# Varying an antibody against a thioesterase domain-containing protein

This site on a thioesterase domain-containing protein posed a mixed chemical problem: its strands and loops displayed hydrophobic side chains among acidic and basic ones. An antibody Fv had to cover the oily surface without stranding the neighboring charges.

Target sequence: MQIRTHLSIQRKWVGQALEVETDHFARASLVTTDAMVVDERGLVHGGFSFGLADYAAMLAVNHPNVVLTSVRVNFVHPVKVGDILLALARVVEKKENKRKVQVEIRVADHAVLEGEFYCVILEKHVFDIVGSSEN

Starting Fv: VH: QVQLVQSGAEVKKPGASVKVSCKASGYTFTEDYIHWVRQAPGQGLEWMGYILPVLGAKKYAQNFQDRVTMTRDTSISTAYMELSRLRSDDTAVYYCARPDDWKLREKIKYYWGQGTTVTVSS VL: DIVMSQSPSSLSASVGDRVTITCKSSQSVKKPYSSKNLLAWYQQKPGKSPKLLIYWASNLQSGVPDRFSGSGSGTDFTLTISSLQPEDFATYYCQQYYDPYTFGQGTKLEIK

Folding the sequences together gives this model.
Amino acid sequence: MQIRTHLSIQRKWVGQALEVETDHFARASLVTTDAMVVDERGLVHGGFSFGLADYAAMLAVNHPNVVLTSVRVNFVHPVKVGDILLALARVVEKKENKRKVQVEIRVADHAVLEGEFYCVILEKHVFDIVGSSEN
Amino acid sequence: QVQLVQSGAEVKKPGASVKVSCKASGYTFTEDYIHWVRQAPGQGLEWMGYILPVLGAKKYAQNFQDRVTMTRDTSISTAYMELSRLRSDDTAVYYCARPDDWKLREKIKYYWGQGTTVTVSS
Amino acid sequence: DIVMSQSPSSLSASVGDRVTITCKSSQSVKKPYSSKNLLAWYQQKPGKSPKLLIYWASNLQSGVPDRFSGSGSGTDFTLTISSLQPEDFATYYCQQYYDPYTFGQGTKLEIK
């Protein structure tokens, strides 16, 4: 497993990589904690499910210059504190430098998030592109 | 072929602890949940919790939170369930189980261990 | 925890009979924004581990005879065996997998 992207990301907030196959597939996991809840009943904020999904999608592409462009996500089941989230991301479409990544997150036997992540592999770091004149 | 092989039957006295092992083969042990479920004689099934072996992260059923410890040794593909402060009503068959490959999506097909009988008697 | 209540706790029947077993949950086990109910039915024979029959309340697991069927939604669910066979005498459990897991107490189906 050789990770080539998101090397400085904080694992406690977005999860840990479990399996990475460049430009194909990734698995990642996040243990939900009290720092992530929205209320006294232990409901976990959807942003943490999303953060794990995005991380897994970027790992599935695994390119140093991958950037996310758009997302379509459904939050299909509530997440309770202490739930262990397991994400599976698969590259399902490749067109030139564009990738479509399908992501599912489950807790045990059921999905909690389903989504499609659209990303682009840039020629150089996105900060080196911003401010360029056209094309 | 996925197999889960559990440790042998145990007889314990009240107040003791028991540690049941579950050795996995035929799949990548570290990348899927292991569940623990028990069944007292003549009773229904009772879920005790799960562990994700790659992280050692675990979630316990509320009724067992004080007394159960789930661990693993990834070097020998083995999960453990330890139950402390045993009572006579802890007499049961204890099962480990793992779900089928989740790439088969939301099917709840489990591979079950053969069960470990724990008898608690004075 | 979501409490699962089965009825009846035991049942005597003859080969060829149609039987129904009911299961109620203390709260809905239906997925938000979906028609899927996170409810399964298991068969267990003495000395053996449970066998999955039905998932999503009504979907038949591969290799399970189509005399088994499941129905229901939300909190009320039914397992039906349309024509009992000798191998169907067992204990049957419902299980919710919406908020980790709980099982019904079981229904023992015996030969009359």

All structures were modeled, so every effect on binding is a prediction, not a measurement. H: and L: mark the antibody's heavy and light chains, and target residues have no prefix. Numbering is sequential along each chain. Each candidate was built on and compared with the baseline, the best design so far.

## H:Y33F and H:K59Y

Computed binding went down sharply with H:Y33F and H:K59Y. H:Y33 had hydrogen-bonded to the I84 backbone while lying against I84, L86 and A108, and H:K59 had formed a salt bridge with D83. Removing the hydroxyl or the charge could explain the drop, but the candidate could not be placed reliably.

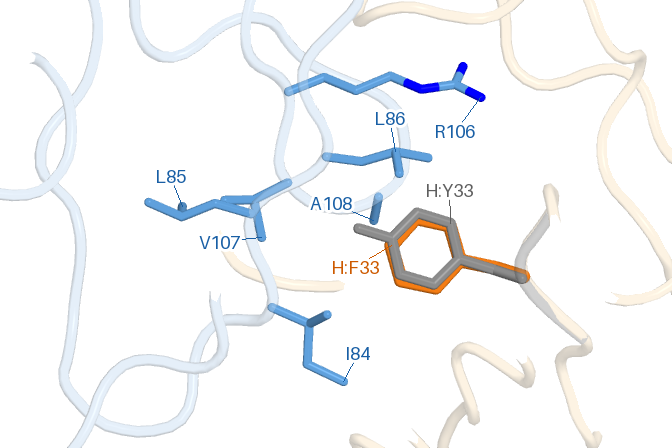
H:Y33F overlaid on the baseline pose near I84, L86 and A108, with the old side chain gray, the new one orange and target residues blue. The close-ups each come from a single predicted structure, whose polar contacts are dashed; some don't hold up in repeat predictions, and the text doesn't count them.

## H:E31W and H:A57I

Pairing H:E31W with H:A57I also sent computed binding far down. H:E31 had sat near the like-charged E19, and H:A57 against I84. Added bulk may have outweighed any relief from repulsion, though no dependable pose showed this.

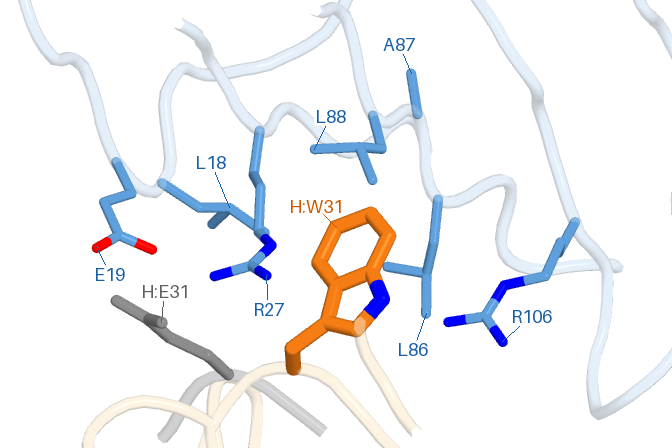
H:E31W near E19, R27 and L86.

## H:E31Y and H:W102M

With H:E31Y and H:W102M, computed binding went down. In CDR-H3, H:W102 had spanned R27, L86, A87, L88 and R106. Methionine probably covered that strand surface less well than a broad indole ring, but the new contacts were uncertain and H:E31Y may have contributed.

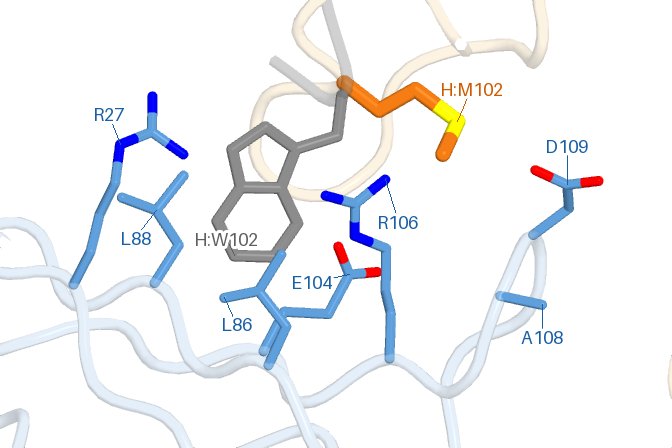
H:W102M near L86, L88 and R106.

## H:V54E and L:Y97T

H:V54E and L:Y97T brought computed binding up. In CDR-H2, H:E54 kept valine's contact with L18 and added a salt bridge to R27, apparently suiting a spot where hydrophobic surface met positive charge. L:T97 retained a backbone hydrogen bond to H110 and gained contact with D109. Either could have helped, and both entered the baseline.

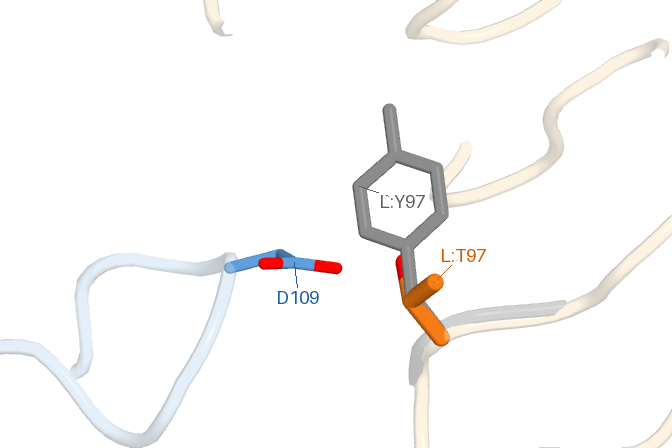
L:Y97T beside D109.

## H:E54L and L:L38F

Computed binding went down steeply after H:E54L and L:L38F. Leucine could not keep the salt bridge to R27, and phenylalanine enlarged a side chain that had rested on H110. Without a trustworthy pose, lost charge pairing and crowding both remained possible causes.

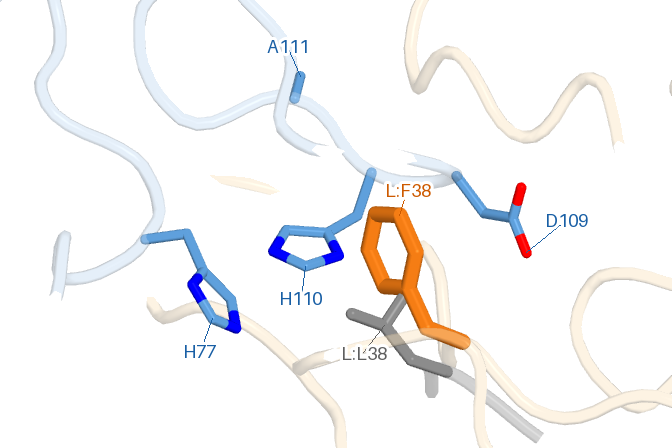
L:L38F overlaid on the baseline pose near H77 and H110.

## H:F29I and H:E31T

H:F29I with H:E31T left computed binding about level, and the baseline stayed. Heavy position 29 made no persistent target contact in either form. H:E31 had leaned on R27 close to E19, whereas H:T31 only grazed R27 and L86, and H:K103 gained contact with F25. Reduced repulsion may have offset reduced packing.

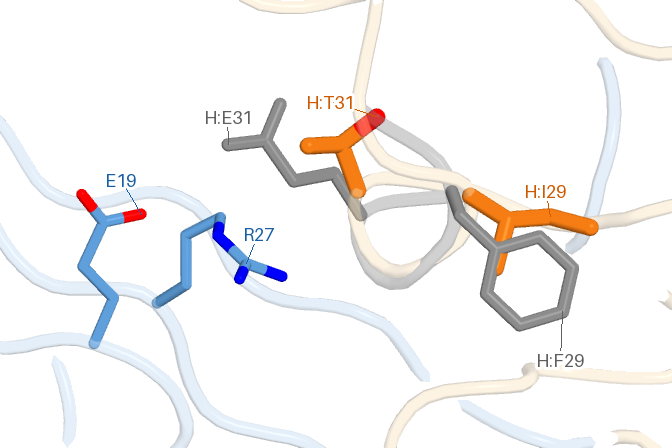
H:E31T and H:F29I, shown with E19 and R27.

## H:D32Q and H:L55Y

The candidate carrying H:D32Q and H:L55Y went far down in computed binding. H:D32 had formed a salt bridge with R106, and H:L55 had nestled against Q16 and L18. Glutamine lacked the charge and tyrosine may have been too large, although the new arrangement was unresolved.

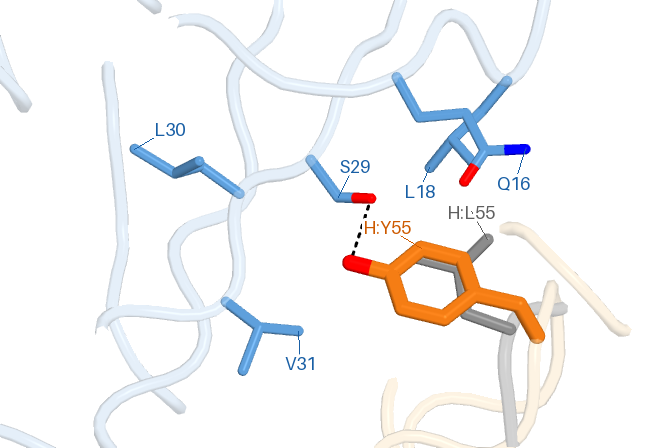
H:L55Y near Q16 and L18.

## H:A57I and L:K31L

H:A57I and L:K31L drove computed binding far down. L:K31 had touched V76 and hydrogen-bonded to the A111 backbone, which a leucine side chain cannot do. No reliable pose emerged. This second large drop involving H:A57I suggested little room beside I84, though the substitution was never tested alone.

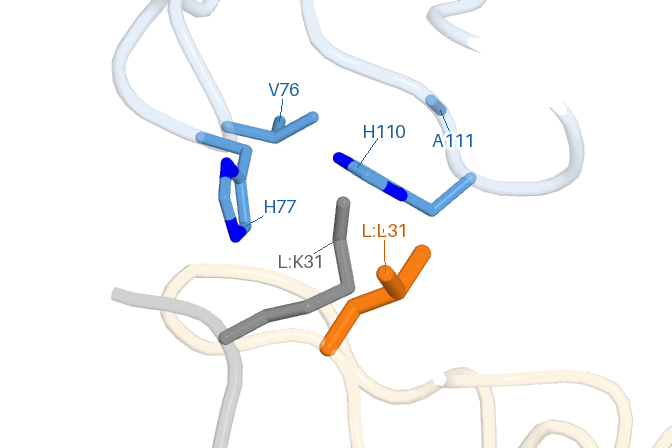
L:K31L near V76 and A111.

## H:T30Q and H:L52Q

Under H:T30Q and H:L52Q, computed binding went down a long way. H:T30 had merely brushed R27, while H:L52 had lain against I84. A polar amide was plausibly a poor partner for that isoleucine, but the model was too uncertain to tell.

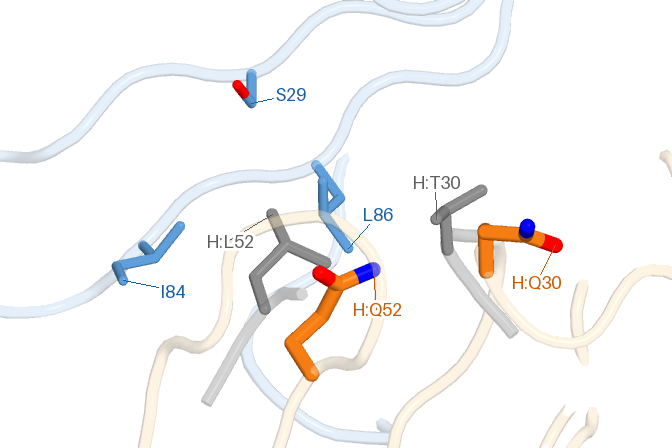
H:L52Q and H:T30Q, shown with S29, I84 and L86.

## H:F29I and H:R105E

Combining H:F29I with H:R105E took computed binding sharply down. H:R105, paired with E104 in the starting design, had no lasting contact in this baseline. H:E105 formed a salt bridge with R27 and touched L88, while H:I29 stayed off the target. H:L104 gained contact with Q102, and L:P32 lost H77. These contacts did not explain so large a drop.

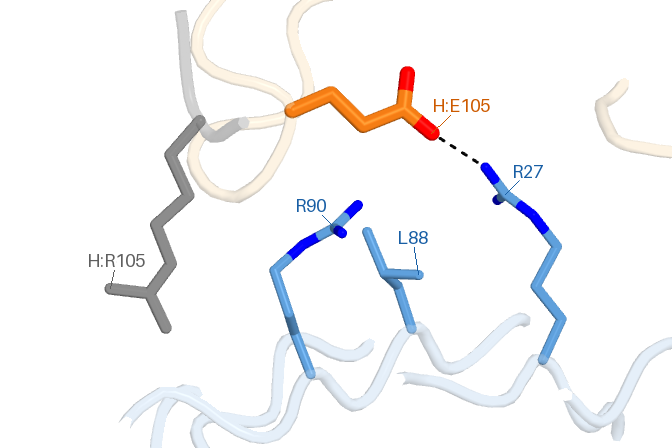
H:R105E near R27, L88 and R90, with the earlier binder overlaid on the new pose.

## H:H35Y and H:R105Q

Computed binding went down with H:H35Y and H:R105Q. H:Y35 pressed against A108, which histidine had scarcely reached, and H:Q105 skimmed E104. L:K31 lost its hydrogen bond to the A111 backbone, so closer packing in one place may have disturbed another.

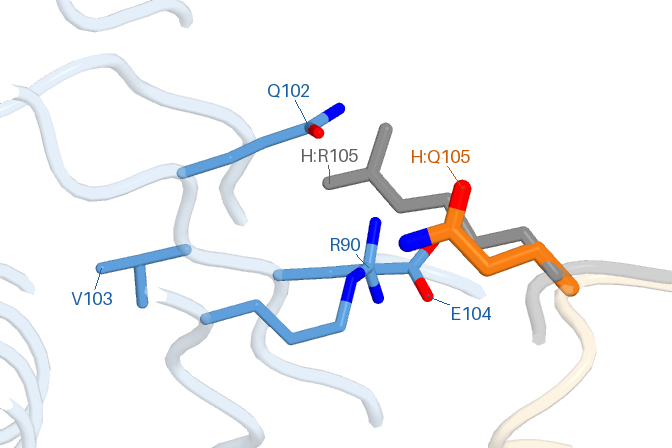
H:R105Q near R90 and E104.

## H:K58Y and H:Y110Q

H:K58Y and H:Y110Q moved computed binding down. Heavy position 58 only grazed I84 either way. H:Y110 had both packed against and hydrogen-bonded to D109, whereas glutamine held no stable contact. That loss seemed the likelier cause, despite new hydrogen bonds from H:Y50 to the I84 backbone and from the H:L104 backbone to E104.

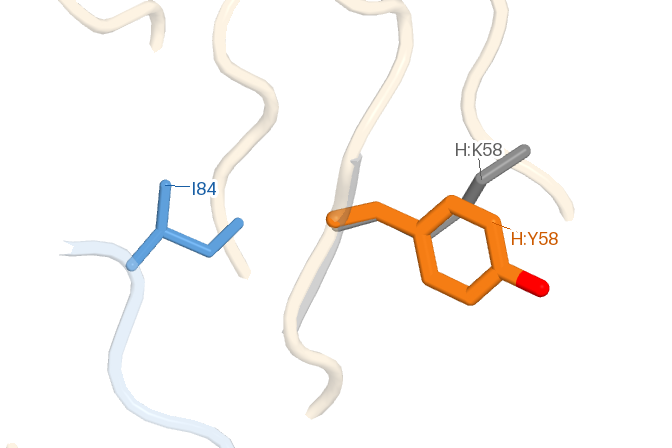
H:K58Y beside I84.

## H:K58A and H:R105Y

With H:K58A and H:R105Y, computed binding went up, and both joined the baseline. Before and after, heavy position 58 just brushed I84 and position 105 lacked a consistent target partner. Two positive charges were removed, but the contacts offered no explanation for the gain.

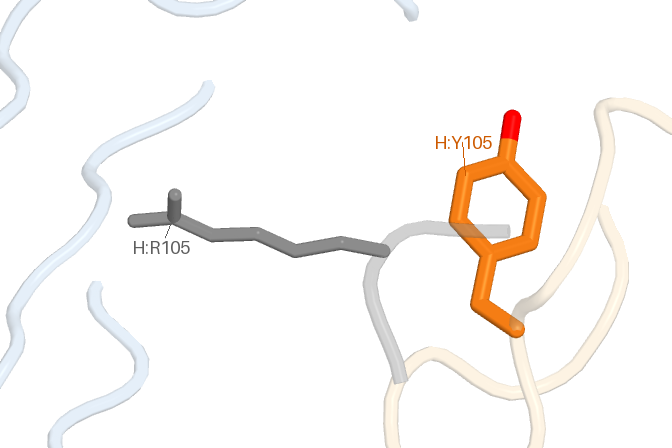
H:R105Y, with the earlier binder overlaid on the new pose and no target residue close enough to draw.

## L:T97Y and L:Y101K

Computed binding went up with L:T97Y and L:Y101K, and both were carried forward. In CDR-L3, L:Y101 had contacted A108 and hydrogen-bonded to D109. Lysine instead formed a salt bridge with D109, plausibly a better match for that acidic loop residue. The restored L:Y97 lay against D109 without threonine's backbone hydrogen bond to H110.

Elsewhere, H:Y105 settled onto R106, D109 and H110, while H:Y33 lost packing with I84, H:L52 lost L86, and L:K31 lost its bond to A111. The gain could not be assigned to one substitution.

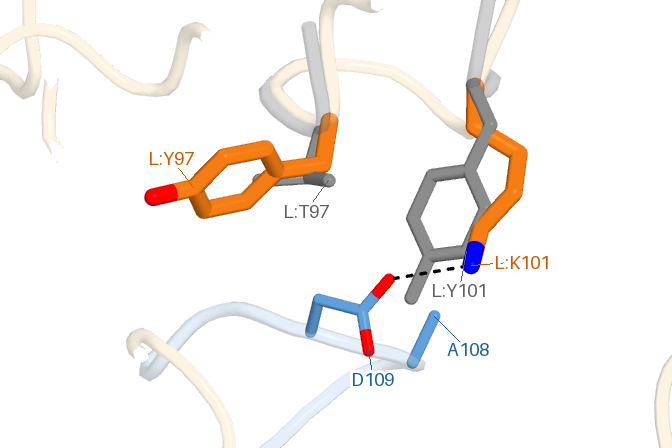
L:Y101K and L:T97Y near A108 and D109.

## H:D32Q and H:E106Y

H:D32Q and H:E106Y pushed computed binding far down. H:Q32 reduced the salt bridge with R106 to a hydrogen bond. H:E106 had touched H110 and hydrogen-bonded to the A111 backbone, and tyrosine kept neither contact. Packing also shifted elsewhere in both chains. Both candidates containing H:D32Q fared badly, suggesting that its charge mattered, though neither isolated it.

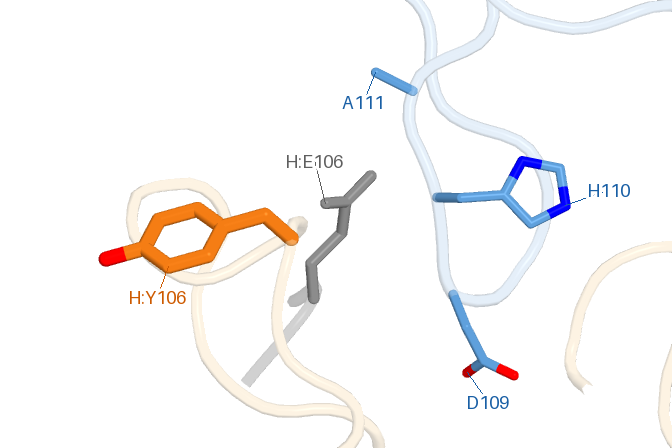
H:E106Y near D109, H110 and A111.

## The resulting design

The best design carried H:V54E, H:K58A, H:R105Y and L:Y101K, with light position 97 back to tyrosine. Its computed binding was far above that of the start, and its modeled interface was confident.

Final Fv: VH: QVQLVQSGAEVKKPGASVKVSCKASGYTFTEDYIHWVRQAPGQGLEWMGYILPELGAAKYAQNFQDRVTMTRDTSISTAYMELSRLRSDDTAVYYCARPDDWKLYEKIKYYWGQGTTVTVSS VL: DIVMSQSPSSLSASVGDRVTITCKSSQSVKKPYSSKNLLAWYQQKPGKSPKLLIYWASNLQSGVPDRFSGSGSGTDFTLTISSLQPEDFATYYCQQYYDPKTFGQGTKLEIK

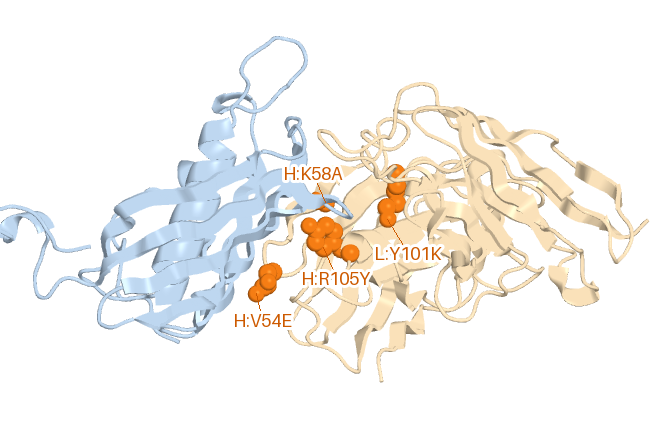
The whole final complex, with the target pale blue, the binder pale orange and side chains that differ from the start as orange spheres.

## What this target wanted

The predictions favored hydrophobic cover for the strands: H:Y50, H:L52 and a small H:A57 against I84, H:L55 against L18, and H:W102 against L88. H:Y33 covered L86 and offered a hydroxyl to the target backbone.

Around that patch they favored complementary charges, with H:D32 facing R106, H:E54 facing R27, H:K59 facing D83, L:D99 facing K80 and L:K101 facing D109. Tyrosines at H:Y105, H:Y110 and L:Y97 also surrounded D109, while H:E106 engaged H110 and A111.

Because substitutions came in pairs, each positional preference remained an inference. Overall, the predictions argued against neutralizing the salt-bridge partners of R106, R27 and D83, enlarging H:L55 or H:A57, making H:L52 polar, or removing the rings of H:W102 and H:Y110.